Student: The target is a DUF4412 domain-containing protein from Maricaulaceae: MIQTSLIAAIIATGANAVGWGAEPLTPQADFRMITQIQDQSSGMTMEAELRHSNGRFRMETQFQGQDAVVLIDPASTTVTILMSMSGMRLAMDVAADDSGFDIPVADDRLGEPVGTDIVAGEPCTLYRFETEDASGGEALGCLTDDYIVLRVSVPDEGAVFEAREFERAEQEDRWFVVPQGYQRMSMGAMGAFPR

The starting nanobody, numbered sequentially rather than by an antibody scheme, is: QVQLQESGGGLVQAGGSLRLSCAASERLSSSTAWGWFRQAPGREREFLAQIMLFGIFMYYAESVKDRTTISRDNAKNTVYLEMNNLNADDTGIYFCAARRGLSFFGLGGYEYWGQGTQVTVSS

In silico complex, binder last:
């Protein structure tokens, strides 16, 4: 099993069969989407807001009374997690190698198209990919011409990631930085927090 | 090779409380997500709770969220499940599991599983 990079695709296109490794196909436009994500471990479905600009991603989700924001910057070796707990606003940096991202970004080994579809009102091209999970399964990704992944589906399980709302629009830089009022936390301090 | 071992199962009276522990044979990274599952006879295994993000982000199956708590002790390399107000439907084998990474959504499933501990709720 090969660990993937910070902007690693959850859609693997046979990375273990290609010699020099794959390069991510970074989306070529600013966008915002509301996406529905199925957590295969729990069977739960949740909704997230995803924003992108120049290879930077922001994913925000809220479930069971908890907020989490993940900030991903390809120029950084870390991923930043923003959260609120008991009135405290916390920002925590995690090493990118240890993060295990699942934001879908395709890589440059796209095979032949296997179809087309419309997702959230946006045309996209279907590609078949191999996943990097323990089963070695396959997935279908629906990508726009500018490399935005709108849906990932797995045979017999359906969509595990699907845009419900999608808009190409400028995303201000402020979305991709830690806001004022957040306290930086180290890994050691997090281990010392009360439950 | 990481091994997970559950403890704390056994017979519990209806209306009582359950506290399970799961210890790993070696220290796992702080980014490890831990989960608890259970399986009643003749039923599919069901998710109960997950703790991730270094022990500060927890989520629970809707059916048990009002009476269940997952927690973690990083110094002891151990995760816990507490469940209150038990009833006969809570009888089953309880499993802990662990997976690497910060995937909020669990793609790829859990990598390590314990052997399970029996919990029996008597009326």
């Amino acid at each position: 099993m090969i660990q993937t990079s910070l902007i690693a695709a959850i859609i693997a296109t046979g990375a273990n069969a290609v010699g020099w490794g794959a390069e991510p196909l970074t989306p070529q436009a600013d966008f915002r989407m509301i996406t529905q994500i199925q957590d295969q471990s729990s069977g739960m479905t949740m909704e997230a807001e995803l924003r992108h600009s120049n290879g930077r991603f922001r994913m925000e989700t809220q479930f069971q009374g908890q907020d989490a924001v993940v900030l991903i910057d390809p120029a950084s070796t870390t991923v930043t997690i923003l959260m609120s707990m008991s009135g405290m606003r916390l920002a925590m940096d995690v090493a990118a190698d240890d993060s295990g991202f699942d934001i879908p970004v395709a890589d440059d080994r796209l095979g032949e198209p296997v179809g087309t579809d419309i997702v959230a009102g946006e045309p996209c091209t279907l590609y078949r990919f191999e996943t990097e999970d323990a089963s070695g399964g396959e997935a279908l990704g629906c990508l726009t011409d500018d490399y935005i992944v709108l849906r990932v589906s797995v045979p017999d399980e359906g969509a595990v990631f699907e845009a419900r709302e999608f808009e190409r629009a400028e995303q201000e830089d402020r979305w991709f930085v830690v806001p004022q009022g957040y306290q930086r936390m180290s890994m050691g301090a997090m281990g010392a927090f009360p439950r | 090779q990481v091994q997970l071992q559950e403890s704390g199962g056994g017979l519990v009276q209806a209306g009582g409380s359950l506290r399970l522990s799961c210890a790993a044979s070696e220290r796992l990274s702080s980014s490890t997500a831990w989960g608890w599952f259970r399986q009643a006879p003749g039923r599919e295994r069901e998710f109960l709770a997950q703790i991730m993000l270094f022990g500060i982000f927890m989520y629970y199956a809707e059916s048990v969220k009002d009476r269940t708590t997952i927690s973690r002790d990083n110094a002891k390399n151990t995760v816990y499940l507490e469940m209150n107000n038990l009833n006969a439907d809570d009888t089953g084998i309880y499993f802990c599991a662990a997976r690497r990474g910060l995937s909020f959504f669990g793609l790829g499933g859990y990598e390590y599983w314990g052997q399970g501990t029996q919990v029996t709720v008597s009326s």

How does it sit?

Tutor: It binds mainly through CDR2 and CDR3 in the model. CDR2 lies against target methionines and F63, while CDR3 covers strand residues such as target I37, V70 and I81 and reaches the loop around target D102. Every structure and effect here is computed, with no experimental test behind it.

Student: In CDR3, L102 touches target I81, V94 and S99, and L107 touches target Q40 and V160. What do L102G and L107D do?

Tutor: The mutant ranks far worse, with no reliable pose. Removing one hydrophobic side chain and charging another probably weakens the packing, though their shares are unknown.

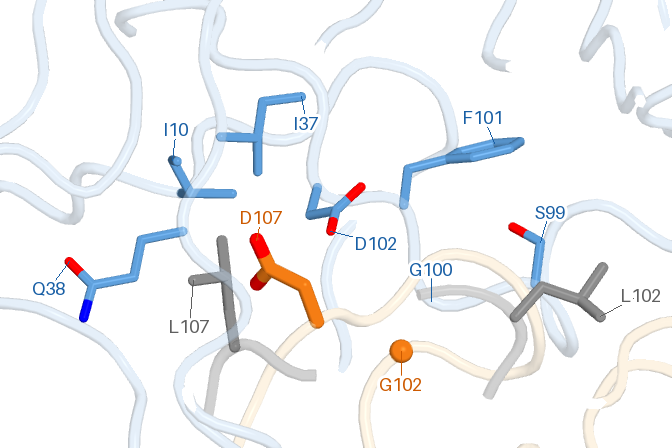
L102G and L107D near target I37, S99 and D102, with old side chains gray, new ones orange and target residues blue. These views use one predicted model apiece and draw its polar contacts as dashes; the text counts only contacts that most of the models share.

Student: Consider Y59W, R99Q, L102F and F105Y. Besides L102's packing, CDR2's Y59 hydrogen-bonds to target D39 and touches S42, M44 and F63. In CDR3, R99 grazes target S41, and F105 sits on target I37, M46 and M59.

Tutor: The predicted effect is negative, and the placement is uncertain. A hydroxyl may suit F105's greasy surroundings poorly, but any of the four could be responsible.

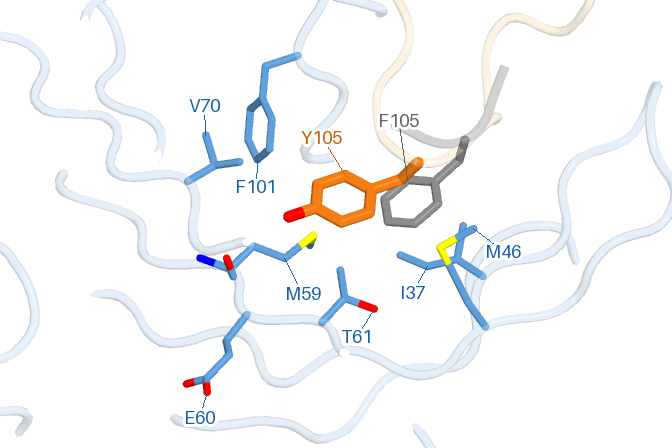
F105Y among target I37, M46, M59 and V70.

Student: What about S29E, F57Y, F104Y and Y110N? S29 in CDR1 brushes target D98, F57 lies on target F63, Q66 and A68, F104 on target A68 and V70, and Y110 on target S41.

Tutor: Together they are expected to hurt. No dependable pose emerges, so repulsion between the new glutamate and target D98 is only a guess.

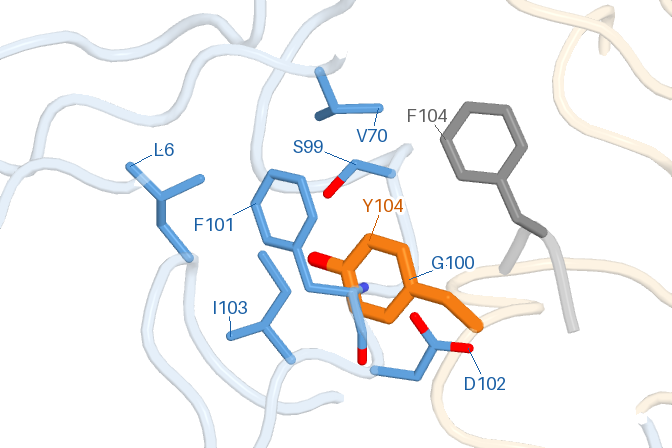
F104Y beside target V70, F101 and D102.

Student: S31 hydrogen-bonds to target D98, and R100 has no lasting contact. Suppose S31W and R100Y come with Y59H and R99M?

Tutor: That mutant ranks worse, without a trustworthy pose. Disturbing the hydrogen bonds of both S31 and Y59 may be the cost.

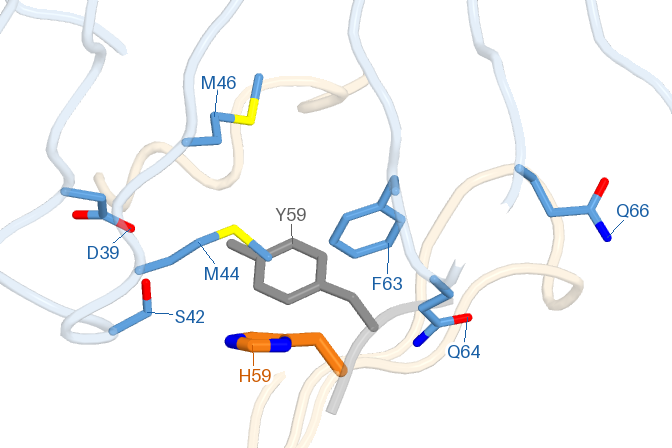
Y59H near target D39, M44 and F63.

Student: F57 and Y59 both lean on target F63. How do F57G and Y59I fare?

Tutor: They are expected to hurt, and the model cannot settle on a pose. Losing both rings probably leaves that hydrophobic patch poorly covered.

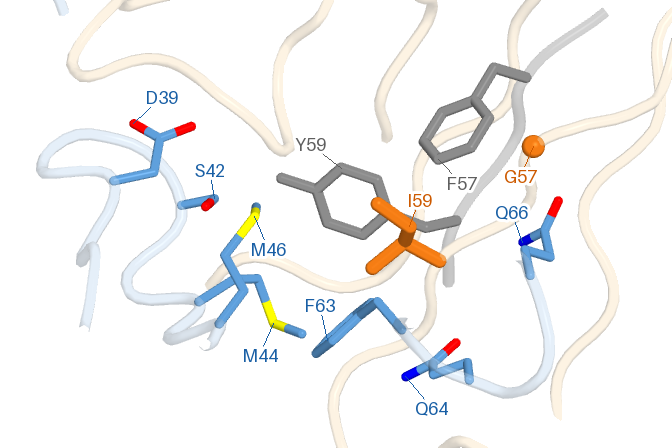
F57G and Y59I near target M44, F63 and Q66.

Student: Also in CDR2, I56 touches target M83, M85 and M190, while M58 makes a backbone hydrogen bond to target Q66. What of I56L with M58W?

Tutor: The pair ranks better and becomes the baseline. L56 keeps target M83 and M190. W58 retains the backbone bond and adds packing against target Q66 and R195, so its broad ring plausibly supplies the gain, though it is never changed alone.

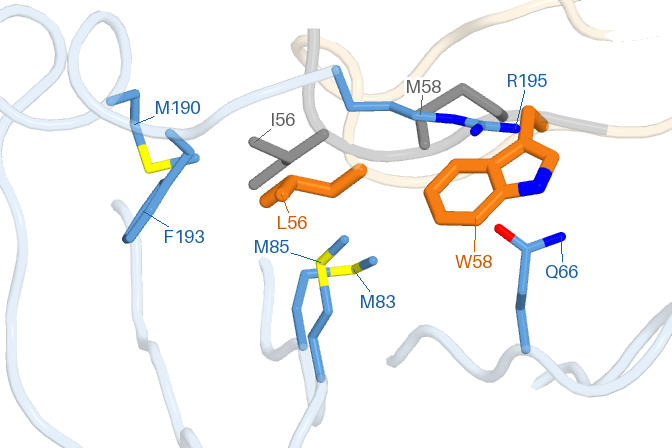
I56L and M58W with target Q66, M83, M190 and R195.

Student: Y59 now hydrogen-bonds to target D39 and S42, and G55 just reaches target R195. What happens with G55Q and Y59F?

Tutor: The predicted effect is strongly negative, with no credible pose. Phenylalanine lacks the hydroxyl for those bonds, and glutamine may strain a turn suited to glycine. Either could explain it.

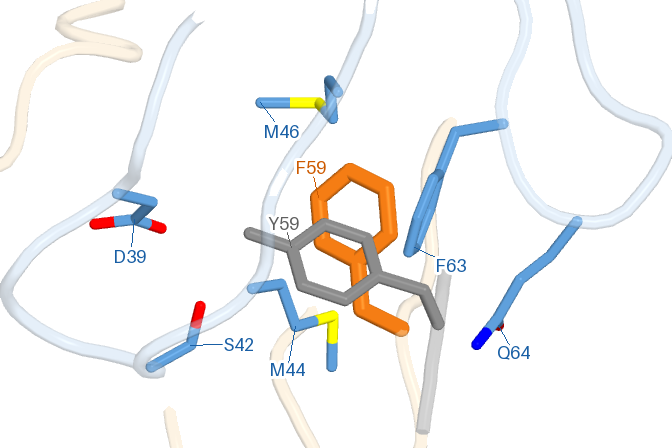
Y59F near target D39, S42 and F63.

Student: In CDR2, L53 rests on target M83, and F54 on target I81, M92, V94, M187 and M190. And with L53D and F54L?

Tutor: This ranks worse. D53 finds no steady partner, and L54 loses target I81 and V94. A smaller side chain with an acid next door probably fits this nonpolar surface less well.

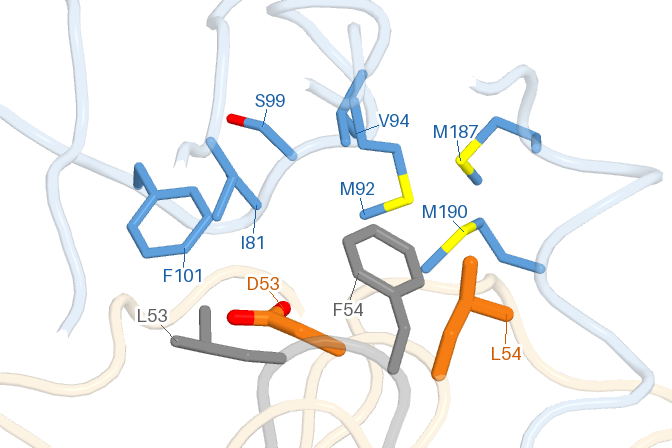
L53D and F54L near target I81, M92, V94 and M187.

Student: M52 in CDR2 has no stable contact, while S103 in CDR3 hydrogen-bonds to target D102. How do M52F and S103G compare?

Tutor: They are expected to help, and both carry forward. G103 gives up that bond, but the pose shifts and binder F52, F57 and F104 all gain packing on target F63. This aromatic cluster likely outweighs the loss.

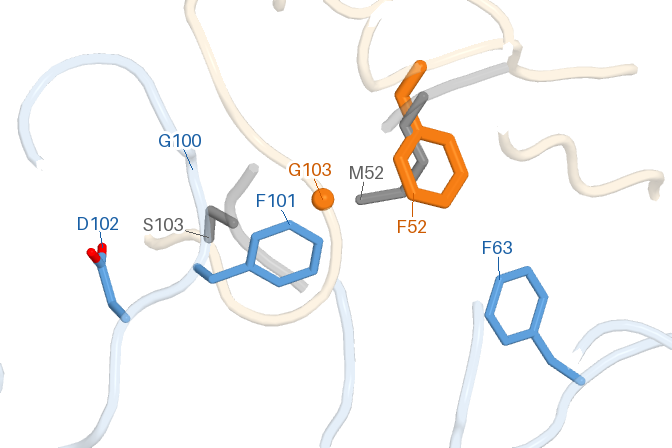
M52F and S103G with target F63, F101 and D102.

Student: Take S29P, F52Y, F54V and Y110F. Here S29 hydrogen-bonds to target D98, F52 meets target F63, F54 touches target M92 and M187, and Y110 touches target S41.

Tutor: The mutant ranks far worse and has no convincing pose. Valine shrinks position 54, as leucine did, and tyrosine adds polarity to the cluster, but neither can be singled out.

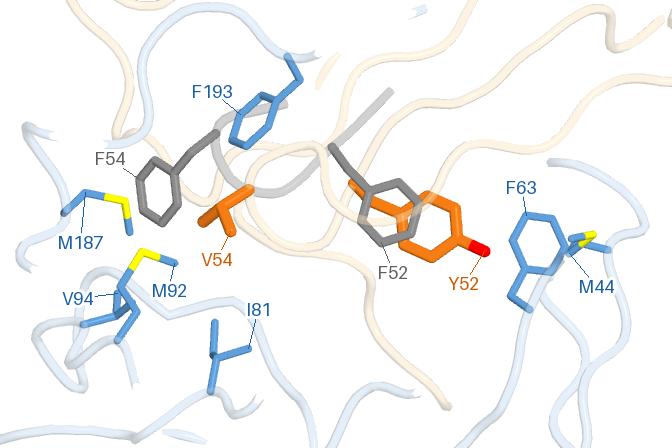
F52Y and F54V near target F63, M92 and M187.

Student: With S31 bonded to target D98 and F52 on target F63, what do S31H and F52R bring?

Tutor: They are expected to hurt badly. The nanobody sits differently, with H31 bonding to target Q40 and R52 forming a salt bridge with target D102. Those new bonds apparently cannot make up for the original contacts.

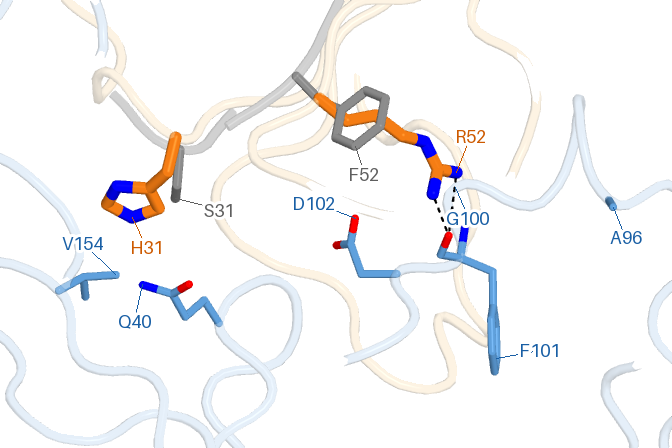
S31H and F52R with target Q40, F101, D102 and V154.

Student: How about L53G, R99K, L102R and G109K? L53 touches target I81, and R99 has a salt bridge to target D39 and a hydrogen bond to S41. L102 only skims target G100, and G109 target S41.

Tutor: The predicted effect is positive, giving a new baseline with a shifted pose. G53 loses its contact, K99 keeps both interactions, R102 pairs with target D98, and K109 brushes target E157. Added positive charge probably suits this acidic surface, and L102 had little packing left to lose.

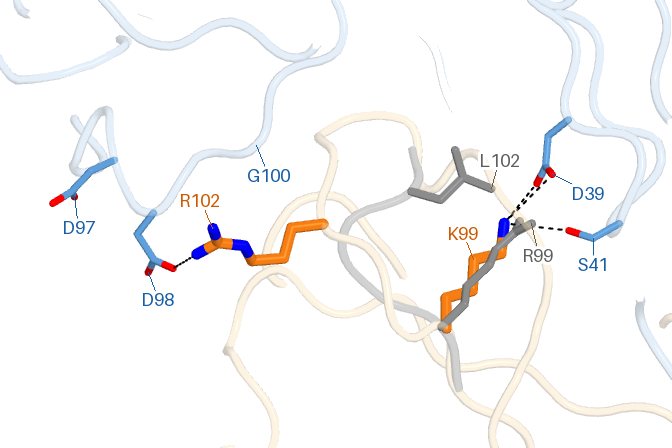
R99K and L102R with target D39, S41 and D98.

Student: S30 grazes target D98, F104 packs against target A68, V70 and I81, G108's backbone bonds to target S41, and Y110 rests there too. What follows from S30N, F104Y, G108A and Y110F?

Tutor: The ranking is essentially unchanged, so the baseline stays. The pose shifts, Y104 moves to target D102 and A108 loses its bond, while N30 and F110 keep similar contacts. Binder F52 and F57 gain target F101, perhaps offsetting the losses.

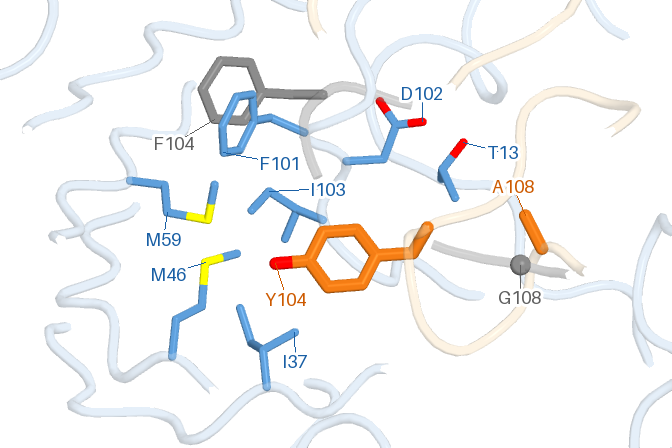
F104Y and G108A near target I37, F101 and D102.

Student: F52 now touches target M44 and F63, and Y59 touches target M44 and Q64. What about F52H and Y59E?

Tutor: These rank worse. H52 holds no steady contact, E59 keeps only target M44, and binder W58 loses target Q66. Polar side chains seem ill suited to this patch.

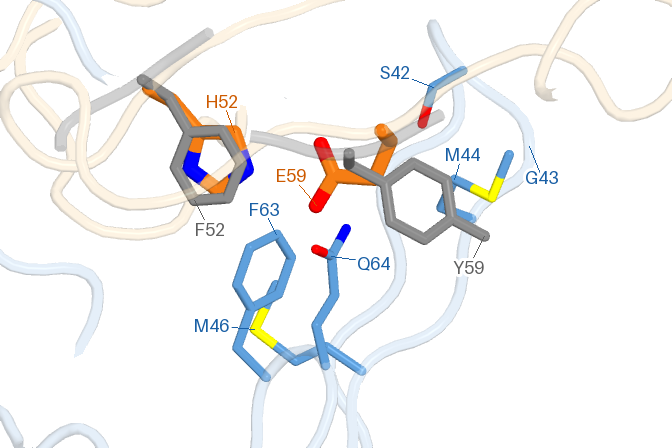
F52H and Y59E near target M44, F63 and Q64.

Student: In CDR3, L107 lies against target I37, D39 and D102, and E111 has no persistent partner. What do L107I and E111K do?

Tutor: They are expected to help and are kept. In a shifted pose, I107 still covers target I37 and D39, while K111 forms salt bridges with target D133 and E157. The charge reversal is the likelier cause, since it turns possible repulsion into attraction.

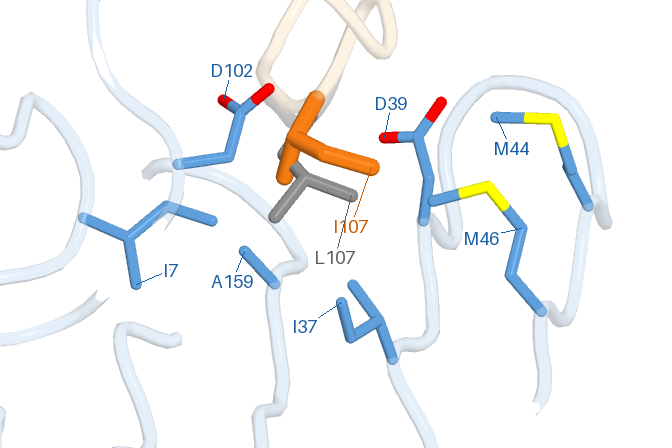
L107I beside target I37, D39 and D102.

Student: Which design is best overall?

Tutor: That one, which ranks far better than the start and has a confidently predicted interface. It carries M52F, L53G, I56L, M58W, R99K, L102R, S103G, L107I, G109K and E111K, and reads: QVQLQESGGGLVQAGGSLRLSCAASERLSSSTAWGWFRQAPGREREFLAQIFGFGLFWYYAESVKDRTTISRDNAKNTVYLEMNNLNADDTGIYFCAAKRGRGFFGIGKYKYWGQGTQVTVSS

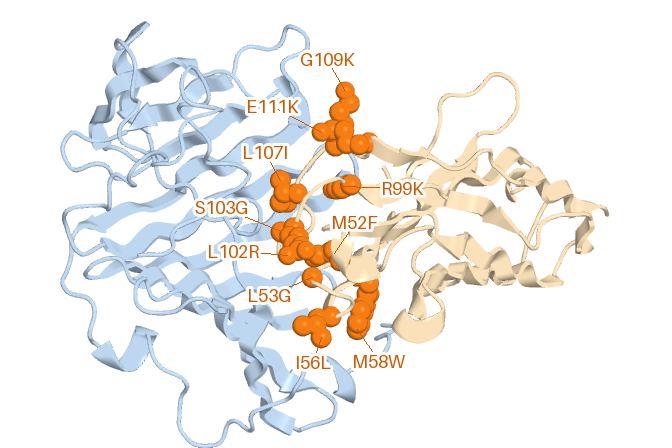
The final complex, with the target pale blue, the binder pale orange and changed side chains as orange spheres.

Student: So what does this target want from a binder?

Tutor: The predictions favor a hydrophobic core with positive charge around it. Binder F52, F57 and F105 surround target F63, Y59 covers target M44 and Q64, and F104 lies on target V70 and I81. F54 and L56 meet target methionines, W58 spreads over target Q66 and F193 to R195, and position 107 suits an aliphatic side chain against target I37. Lysines at 99 and 111 pair with target D39, D133 and E157.

They disfavor polar replacements at 52, smaller side chains at 54, acids at 53 or 107, and giving up tyrosine at 59. Since every replacement comes with others, these remain inferences about groups of changes.